Mutating a minibinder against a hemerythrin-like domain

The binder covers a largely helical surface of a hemerythrin-like domain-containing protein from Pseudomonadota, where arginine, lysine and polar side chains lie among nonpolar patches. All structures and binding effects described here come from computation, and none has been measured experimentally.

Target sequence: MLKACHERIAAQCATLAKLSAHLPSHGADEQARQAARNIMRYFDVAGPHHHADEEEDLFPLLMVEGQRLRSPVVEVIASLLDEHRSLEASWAQLRAVLADIAQGQVRPIERAWTDSFADAYRRHIAVEEDQVLVFAQACLDRQQLARLSAAMVARRAVASH

Starting binder sequence, 63 residues: SKEKVEEFREILKGSELEKEFLEVLARYEEAEKKGSPPAEFPFILLQDLADFYKFMNPAKFPQ

In silico complex, binder last:
Amino acid sequence: MLKACHERIAAQCATLAKLSAHLPSHGADEQARQAARNIMRYFDVAGPHHHADEEEDLFPLLMVEGQRLRSPVVEVIASLLDEHRSLEASWAQLRAVLADIAQGQVRPIERAWTDSFADAYRRHIAVEEDQVLVFAQACLDRQQLARLSAAMVARRAVASH
Amino acid sequence: SKEKVEEFREILKGSELEKEFLEVLARYEEAEKKGSPPAEFPFILLQDLADFYKFMNPAKFPQ
Repeated sequence: MLKACHERIAAQCATLAKLSAHLPSHGADEQARQAARNIMRYFDVAGPHHHADEEEDLFPLLMVEGQRLRSPVVEVIASLLDEHRSLEASWAQLRAVLADIAQGQVRPIERAWTDSFADAYRRHIAVEEDQVLVFAQACLDRQQLARLSAAMVARRAVASH
Repeated sequence: SKEKVEEFREILKGSELEKEFLEVLARYEEAEKKGSPPAEFPFILLQDLADFYKFMNPAKFPQ
């Protein structure tokens, strides 16, 4: 389900860390350019699909159940929505540098910056997995979960050209 | 590993990413042959391409 999306985000953050370590010695060589393309490809396309899966399908369903059960998950979901906006803004800043690297321009990416970006995503994902997905597994039935899975597949099929 | 790389190749065969994959693969194989620098980074780049294609085509690759 959504854990596969989280694993992909973590993998892209690992590629970003490798890129950051690679740049001082190698500049924007072909490996650096490919890494930048891979990272941008994921966060430009697959990342927005992941946020949409949550914002359009999962979270609305959990808000209904959370309000009915008077669960604190309602406030957690509200906080996660705000965090999606912040993560998107942080990505836009990083993307500008990655685009230049992909075109062969030598741009540094400080370790502190990539660590801050990765840490923000890690903390965000931890809240989703430890609190929101746990609640979903406790309160959603098989039919509701099947509908969520079908919606995620359909979203990706519509996005293809 | 060579087994994983062949798996990635089969995933991307005929896809819109195949050409890009083969370019990265050529660099990976050159790095493996020379033994320096480490092939870890090129391998991760190959994996990224295959993983992205699988992620965007869930009907072909159910998980």

The binder meets this surface mainly through its second and third helices. Each candidate carries mutations in the binder and is compared with the baseline, the best design up to that point.

The first candidate carries P38D, replacing a helix 3 proline that has no persistent contact with the target. The mutation is predicted to strengthen binding greatly and enters the baseline. The aspartate makes no lasting contact either, but the pose shifts and binder E40 settles against target K18. The benefit may be indirect, perhaps through altered geometry at the start of the helix.

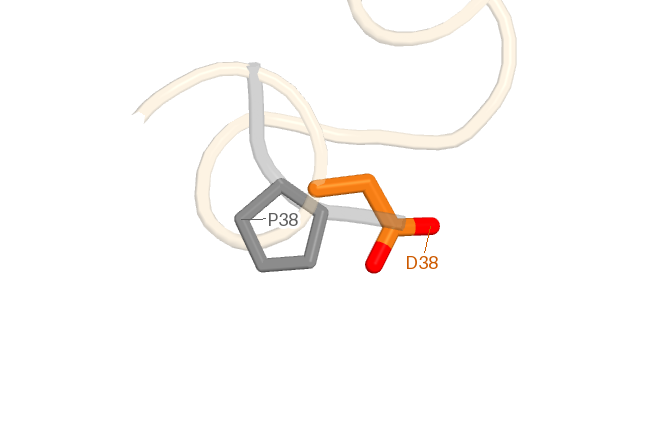
P38D, with no target residue near enough to draw; close-ups show old side chains in gray, new ones in orange and target residues in blue. In every panel, a dashed line is a polar contact in that particular model; only those that persist from model to model count as bonds in the text.

D51P replaces a helix 3 aspartate that lies against target R8 and forms a salt bridge with it. This candidate is predicted to bind far worse and is dropped. Its position on the target cannot be modelled reliably. Proline removes the charge and lacks the amide hydrogen needed within a helix, so it probably distorts the main binding element.

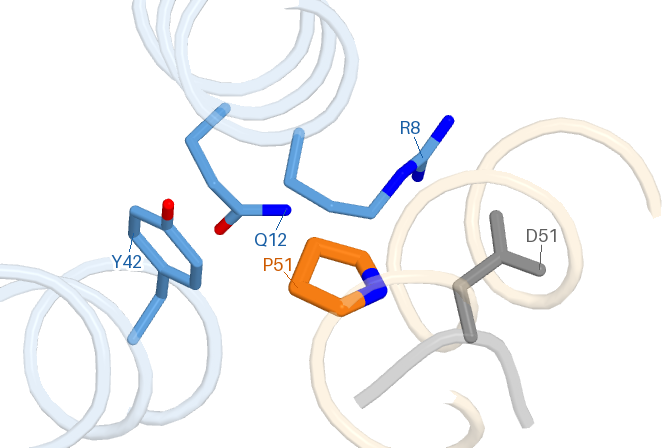
D51P in an overlay of the two designs, with target R8, Q12 and Y42.

F55E changes a helix 3 phenylalanine that touches target C5, Y42 and A46. A large gain in binding is predicted, and the baseline takes up the mutation. Glutamate keeps those contacts and adds salt bridges to target R8 and R156, plus a backbone hydrogen bond with R156, although binder D51 loses its bridge to R8. Its methylene groups likely cover the nonpolar patch while its carboxylate complements the arginines.

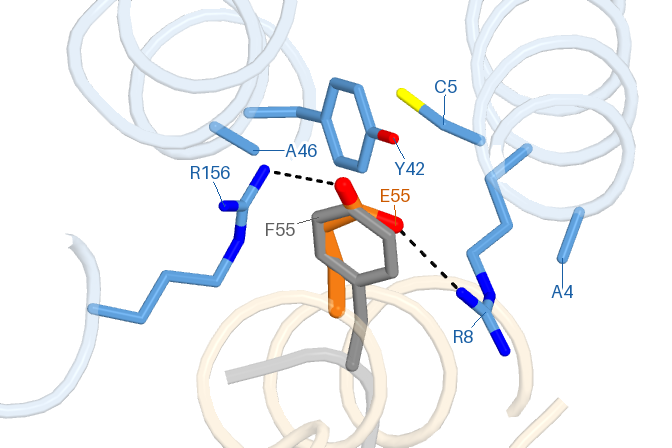
F55E among target C5, R8, Y42, A46 and R156.

The next candidate combines L17E, E20D and E40Q. In helix 2, L17 grazes target R41, while E20 hydrogen-bonds to target Q34 and forms salt bridges with R37 and R41. Binder E40 pairs with target K18. The set is predicted to be harmful and is not kept. The shorter D20 loses the Q34 hydrogen bond and the R37 bridge, E17 still only grazes R41, and Q40 holds K18 by a hydrogen bond instead of a salt bridge. Lost reach at position 20 is a plausible cause, though it is not tested alone.

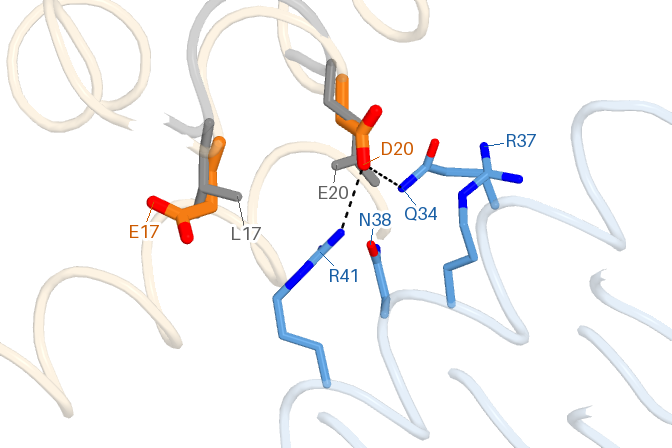
E20D and L17E near target Q34, R37, N38 and R41.

I44E puts a charge in place of a helix 3 isoleucine resting against target T15 and K18. It is predicted to weaken binding severely, so the baseline stands. The binder adopts another pose, in which E44 pairs with target R8. The original site probably favors nonpolar contact with the threonine and the lysine's hydrocarbon stem, despite the positive charge nearby.

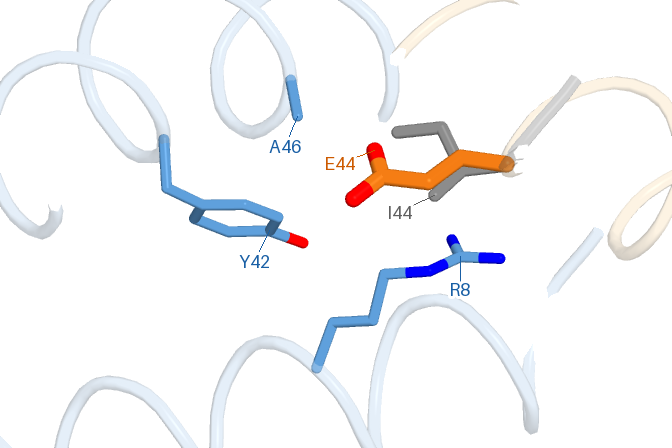
I44E in an overlay of the two designs, with target R8, Y42 and A46.

R27Y, F41D and E55S are introduced together. Binder R27 forms a salt bridge with target E30, F41 nestles among target K18, L19, H22, Q31 and A35, and E55 bridges target R8 and R156. Predicted binding is much worse, and the candidate is discarded. In a different pose, Y27 meets target V158, S55 makes a backbone hydrogen bond with target Q137, and D41 finds no stable partner. Losing an aromatic anchor along with charge pairs could explain this, but the effects cannot be separated.

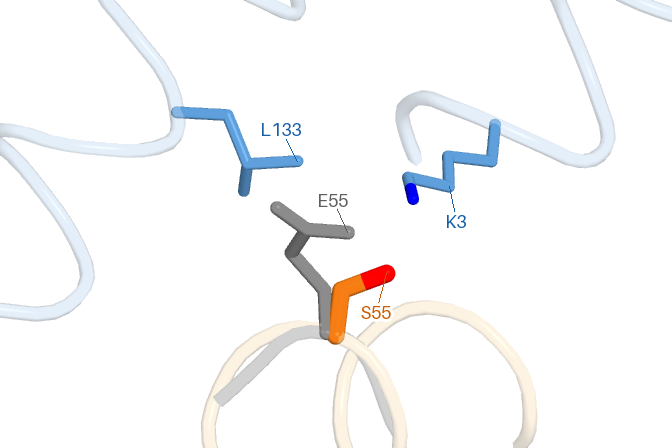
E55S in an overlay of the two designs, with target K3 and L133.

F41Y adds a hydroxyl to that same binder phenylalanine, in the pocket lined by target L19 and A35. The candidate is predicted to bind worse and is set aside. Tyrosine keeps most of the contacts but loses L19. Elsewhere, binder I44 leaves target T15, and binder E55 loses its salt bridge to target R156 while gaining a hydrogen bond to Y42. The pocket may accommodate the extra polar group poorly.

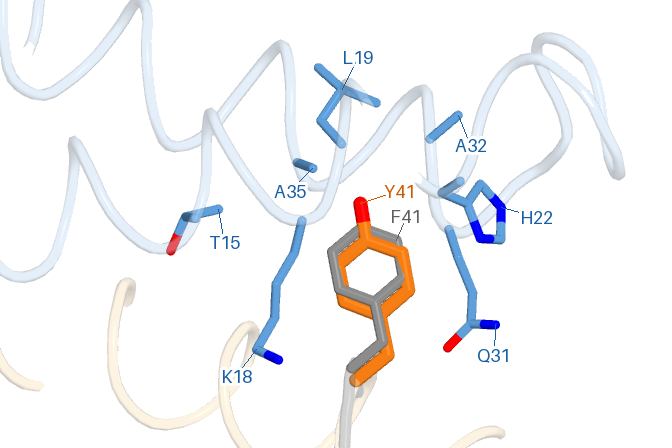
F41Y with target K18, L19, H22, Q31 and A35.

L17W, E20S and R27Y all alter helix 2, where L17 brushes target R41, E20 engages target Q34, R37 and R41, and R27 pairs with target E30. Together they are predicted to be very harmful, and none is retained. The binder relocates, placing W17 against target L145, A146 and S149, S20 near V153, and Y27 against V158. Removing the helix's salt bridges while adding aromatic groups likely undermines the original placement.

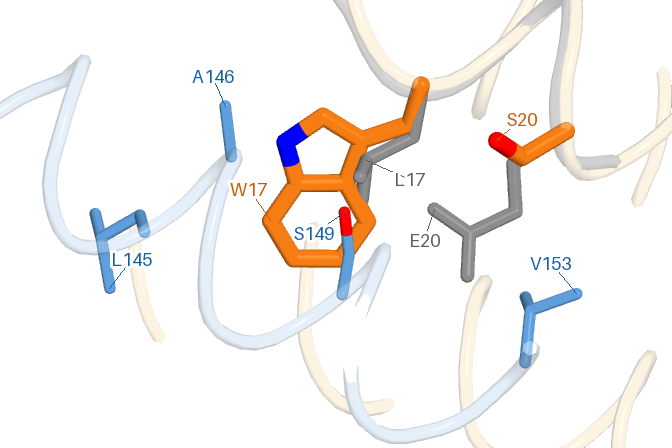
E20S and L17W in an overlay of the two designs, with target L145, A146, S149 and V153.

Another candidate joins F41I, D51E and K54L. Binder F41 occupies the pocket by target L19, D51 touches target R8, and K54 brings its positive charge near that arginine. The combination is predicted to be harmless but no improvement, leaving the baseline unchanged. I41 retains only target Q31, whereas E51 forms a salt bridge with R8 and L54 removes the likely repulsion. Gains around R8 may offset a less well filled pocket.

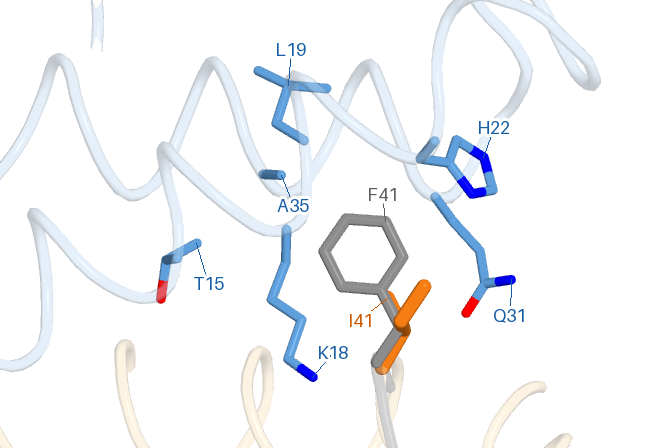
F41I with target K18, L19, H22, Q31 and A35.

P42I, L46M and M56E all fall in helix 3. P42 touches target Q31, L46 has no regular partner on the target, and M56 lies against target V45, A46, H49 and R156. The set is predicted to be helpful and joins the baseline. I42 and M46 leave the contacts at their positions unchanged. E56 preserves the methionine's contacts and adds a hydrogen bond to H49 and a salt bridge to R156. These are an appealing explanation, but replacing the proline might also steady the helix, and no mutation can be credited alone.

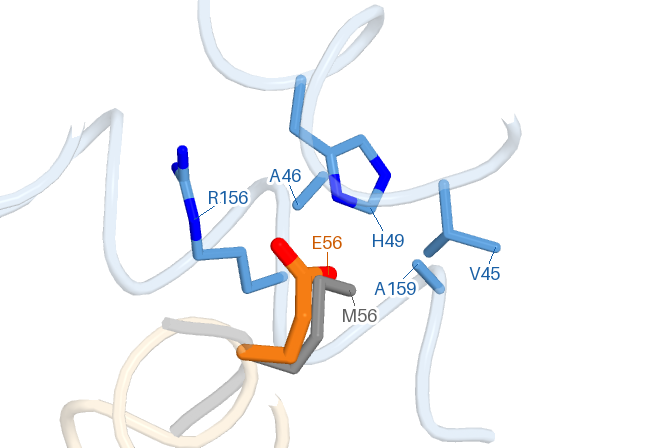
M56E beside target V45, A46, H49 and R156.

E40Q is next tested alone, on a glutamate that now only skims target K18. Predicted binding is essentially unchanged, and E40 stays. Glutamine makes no sustained contact, suggesting that this peripheral charge contributes little in the current baseline.

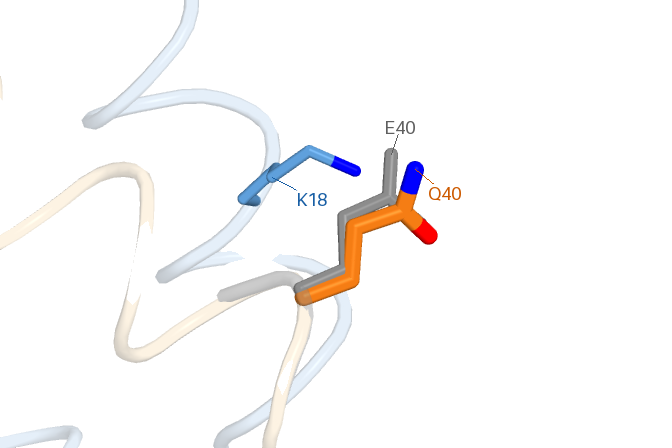
E40Q near target K18.

D48W replaces a helix 3 aspartate that hydrogen-bonds to target Q12, T15 and N38. The mutation is predicted to weaken binding sharply and is rejected. Tryptophan touches target Q12, N38, R41 and Y42 but keeps only the hydrogen bond to Q12, and binder E20 loses its bridge to target R37. The bulky ring probably disrupts a polar network suited to a small carboxylate.

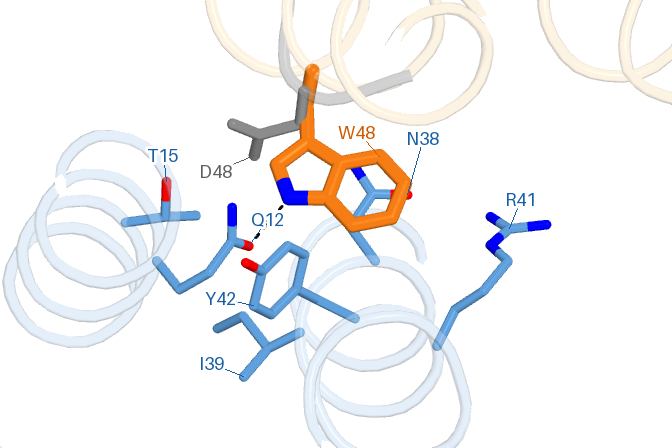
D48W among target Q12, T15, N38, R41 and Y42.

A59V enlarges a binder loop residue that makes glancing contact with target V153. It is predicted to be neutral and is not adopted. Valine's contact is just as marginal, so its added nonpolar surface apparently goes unused.

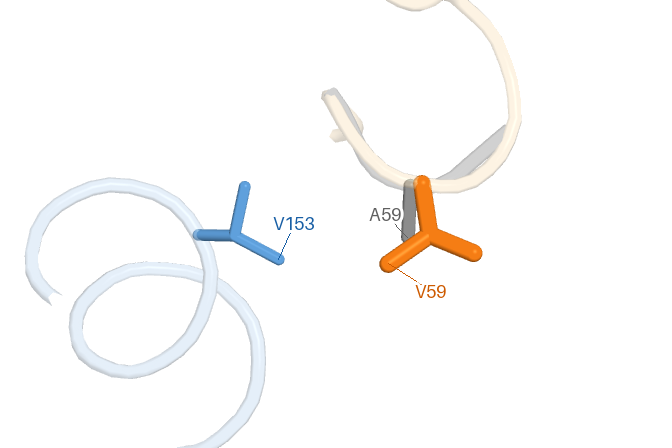
A59V near target V153.

D51E lengthens the aspartate that, in this baseline, again forms a salt bridge with target R8. The candidate is predicted to bind about equally well, and D51 remains. Glutamate touches R8 without the bridge, which suggests that this particular pairing is dispensable.

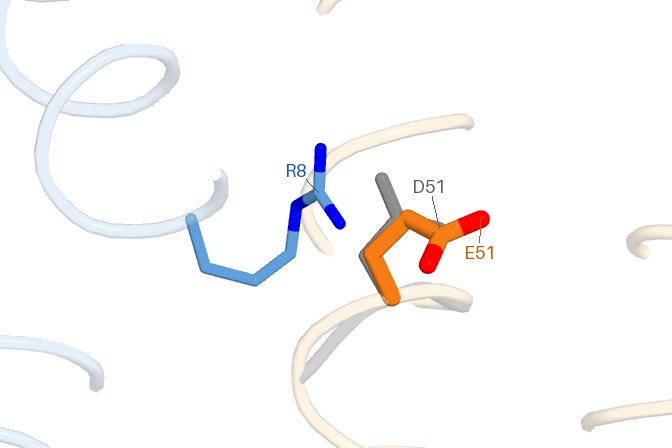
D51E beside target R8.

A59N places a polar amide at the loop alanine that brushes target V153. No appreciable change in binding is predicted, so the baseline keeps alanine. Asparagine also scarcely reaches V153, consistent with a tolerant position at the rim.

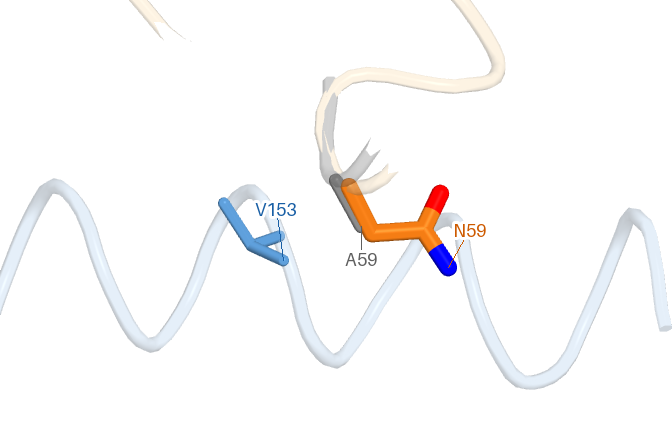
A59N near target V153.

L49W enlarges a helix 3 leucine in light contact with target Q34, N38 and R41. This candidate is predicted to bind worse and is left out. Tryptophan presses more closely against those residues, but binder E20 loses close contact with target Q34 and binder R27 loses a hydrogen bond to target Q31. The ring may crowd helix 2 away from its partners.

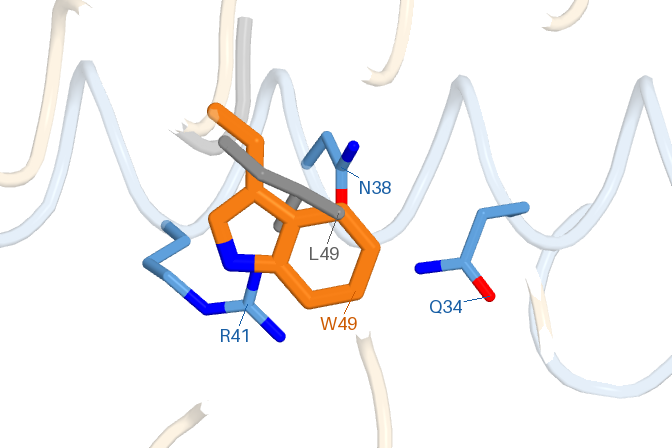
L49W with target Q34, N38 and R41.

The best design carries P38D, P42I, L46M, F55E and M56E. It is predicted to bind far better than the starting design, and its interface is modelled with confidence.

Final binder sequence: SKEKVEEFREILKGSELEKEFLEVLARYEEAEKKGSPDAEFIFILMQDLADFYKEENPAKFPQ

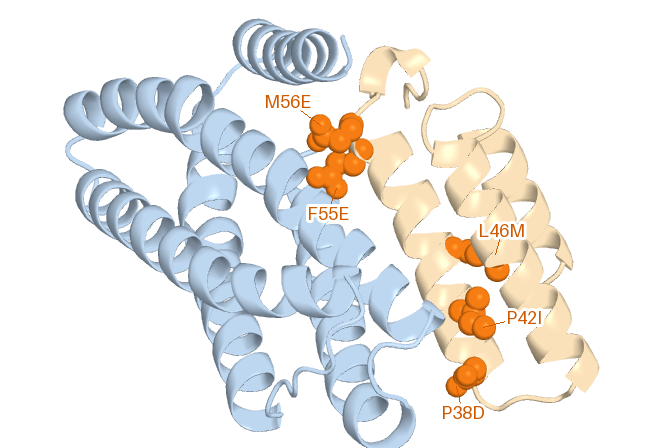
The final complex, with the target in pale blue, the binder in pale orange and side chains that differ from the start as orange spheres.

For this target, the predictions favor an intact helix 3 with nonpolar side chains along its binding face: binder F41 by target L19 and A35, I44 against K18, and the unvaried L45 and F52 against A35 and Y42, respectively. Binder position 48 suits a small aspartate that hydrogen-bonds to target Q12, T15 and N38. Glutamate is favored at binder 55, between target R8 and R156, and, on less direct evidence, at 56 beside target H49 and R156. Aspartate is preferred to proline at binder 38. Helix 2 appears best served by long charged residues, with E20 reaching target R37 and R41, and R27 reaching target E30. Binder positions 40 and 59 tolerate the changes tried, and 51 accepts either acid. The predictions disfavor proline at binder 51, glutamate at 44, tyrosine at 41, and tryptophan at 48 or 49, even where the larger residue touches more of the target.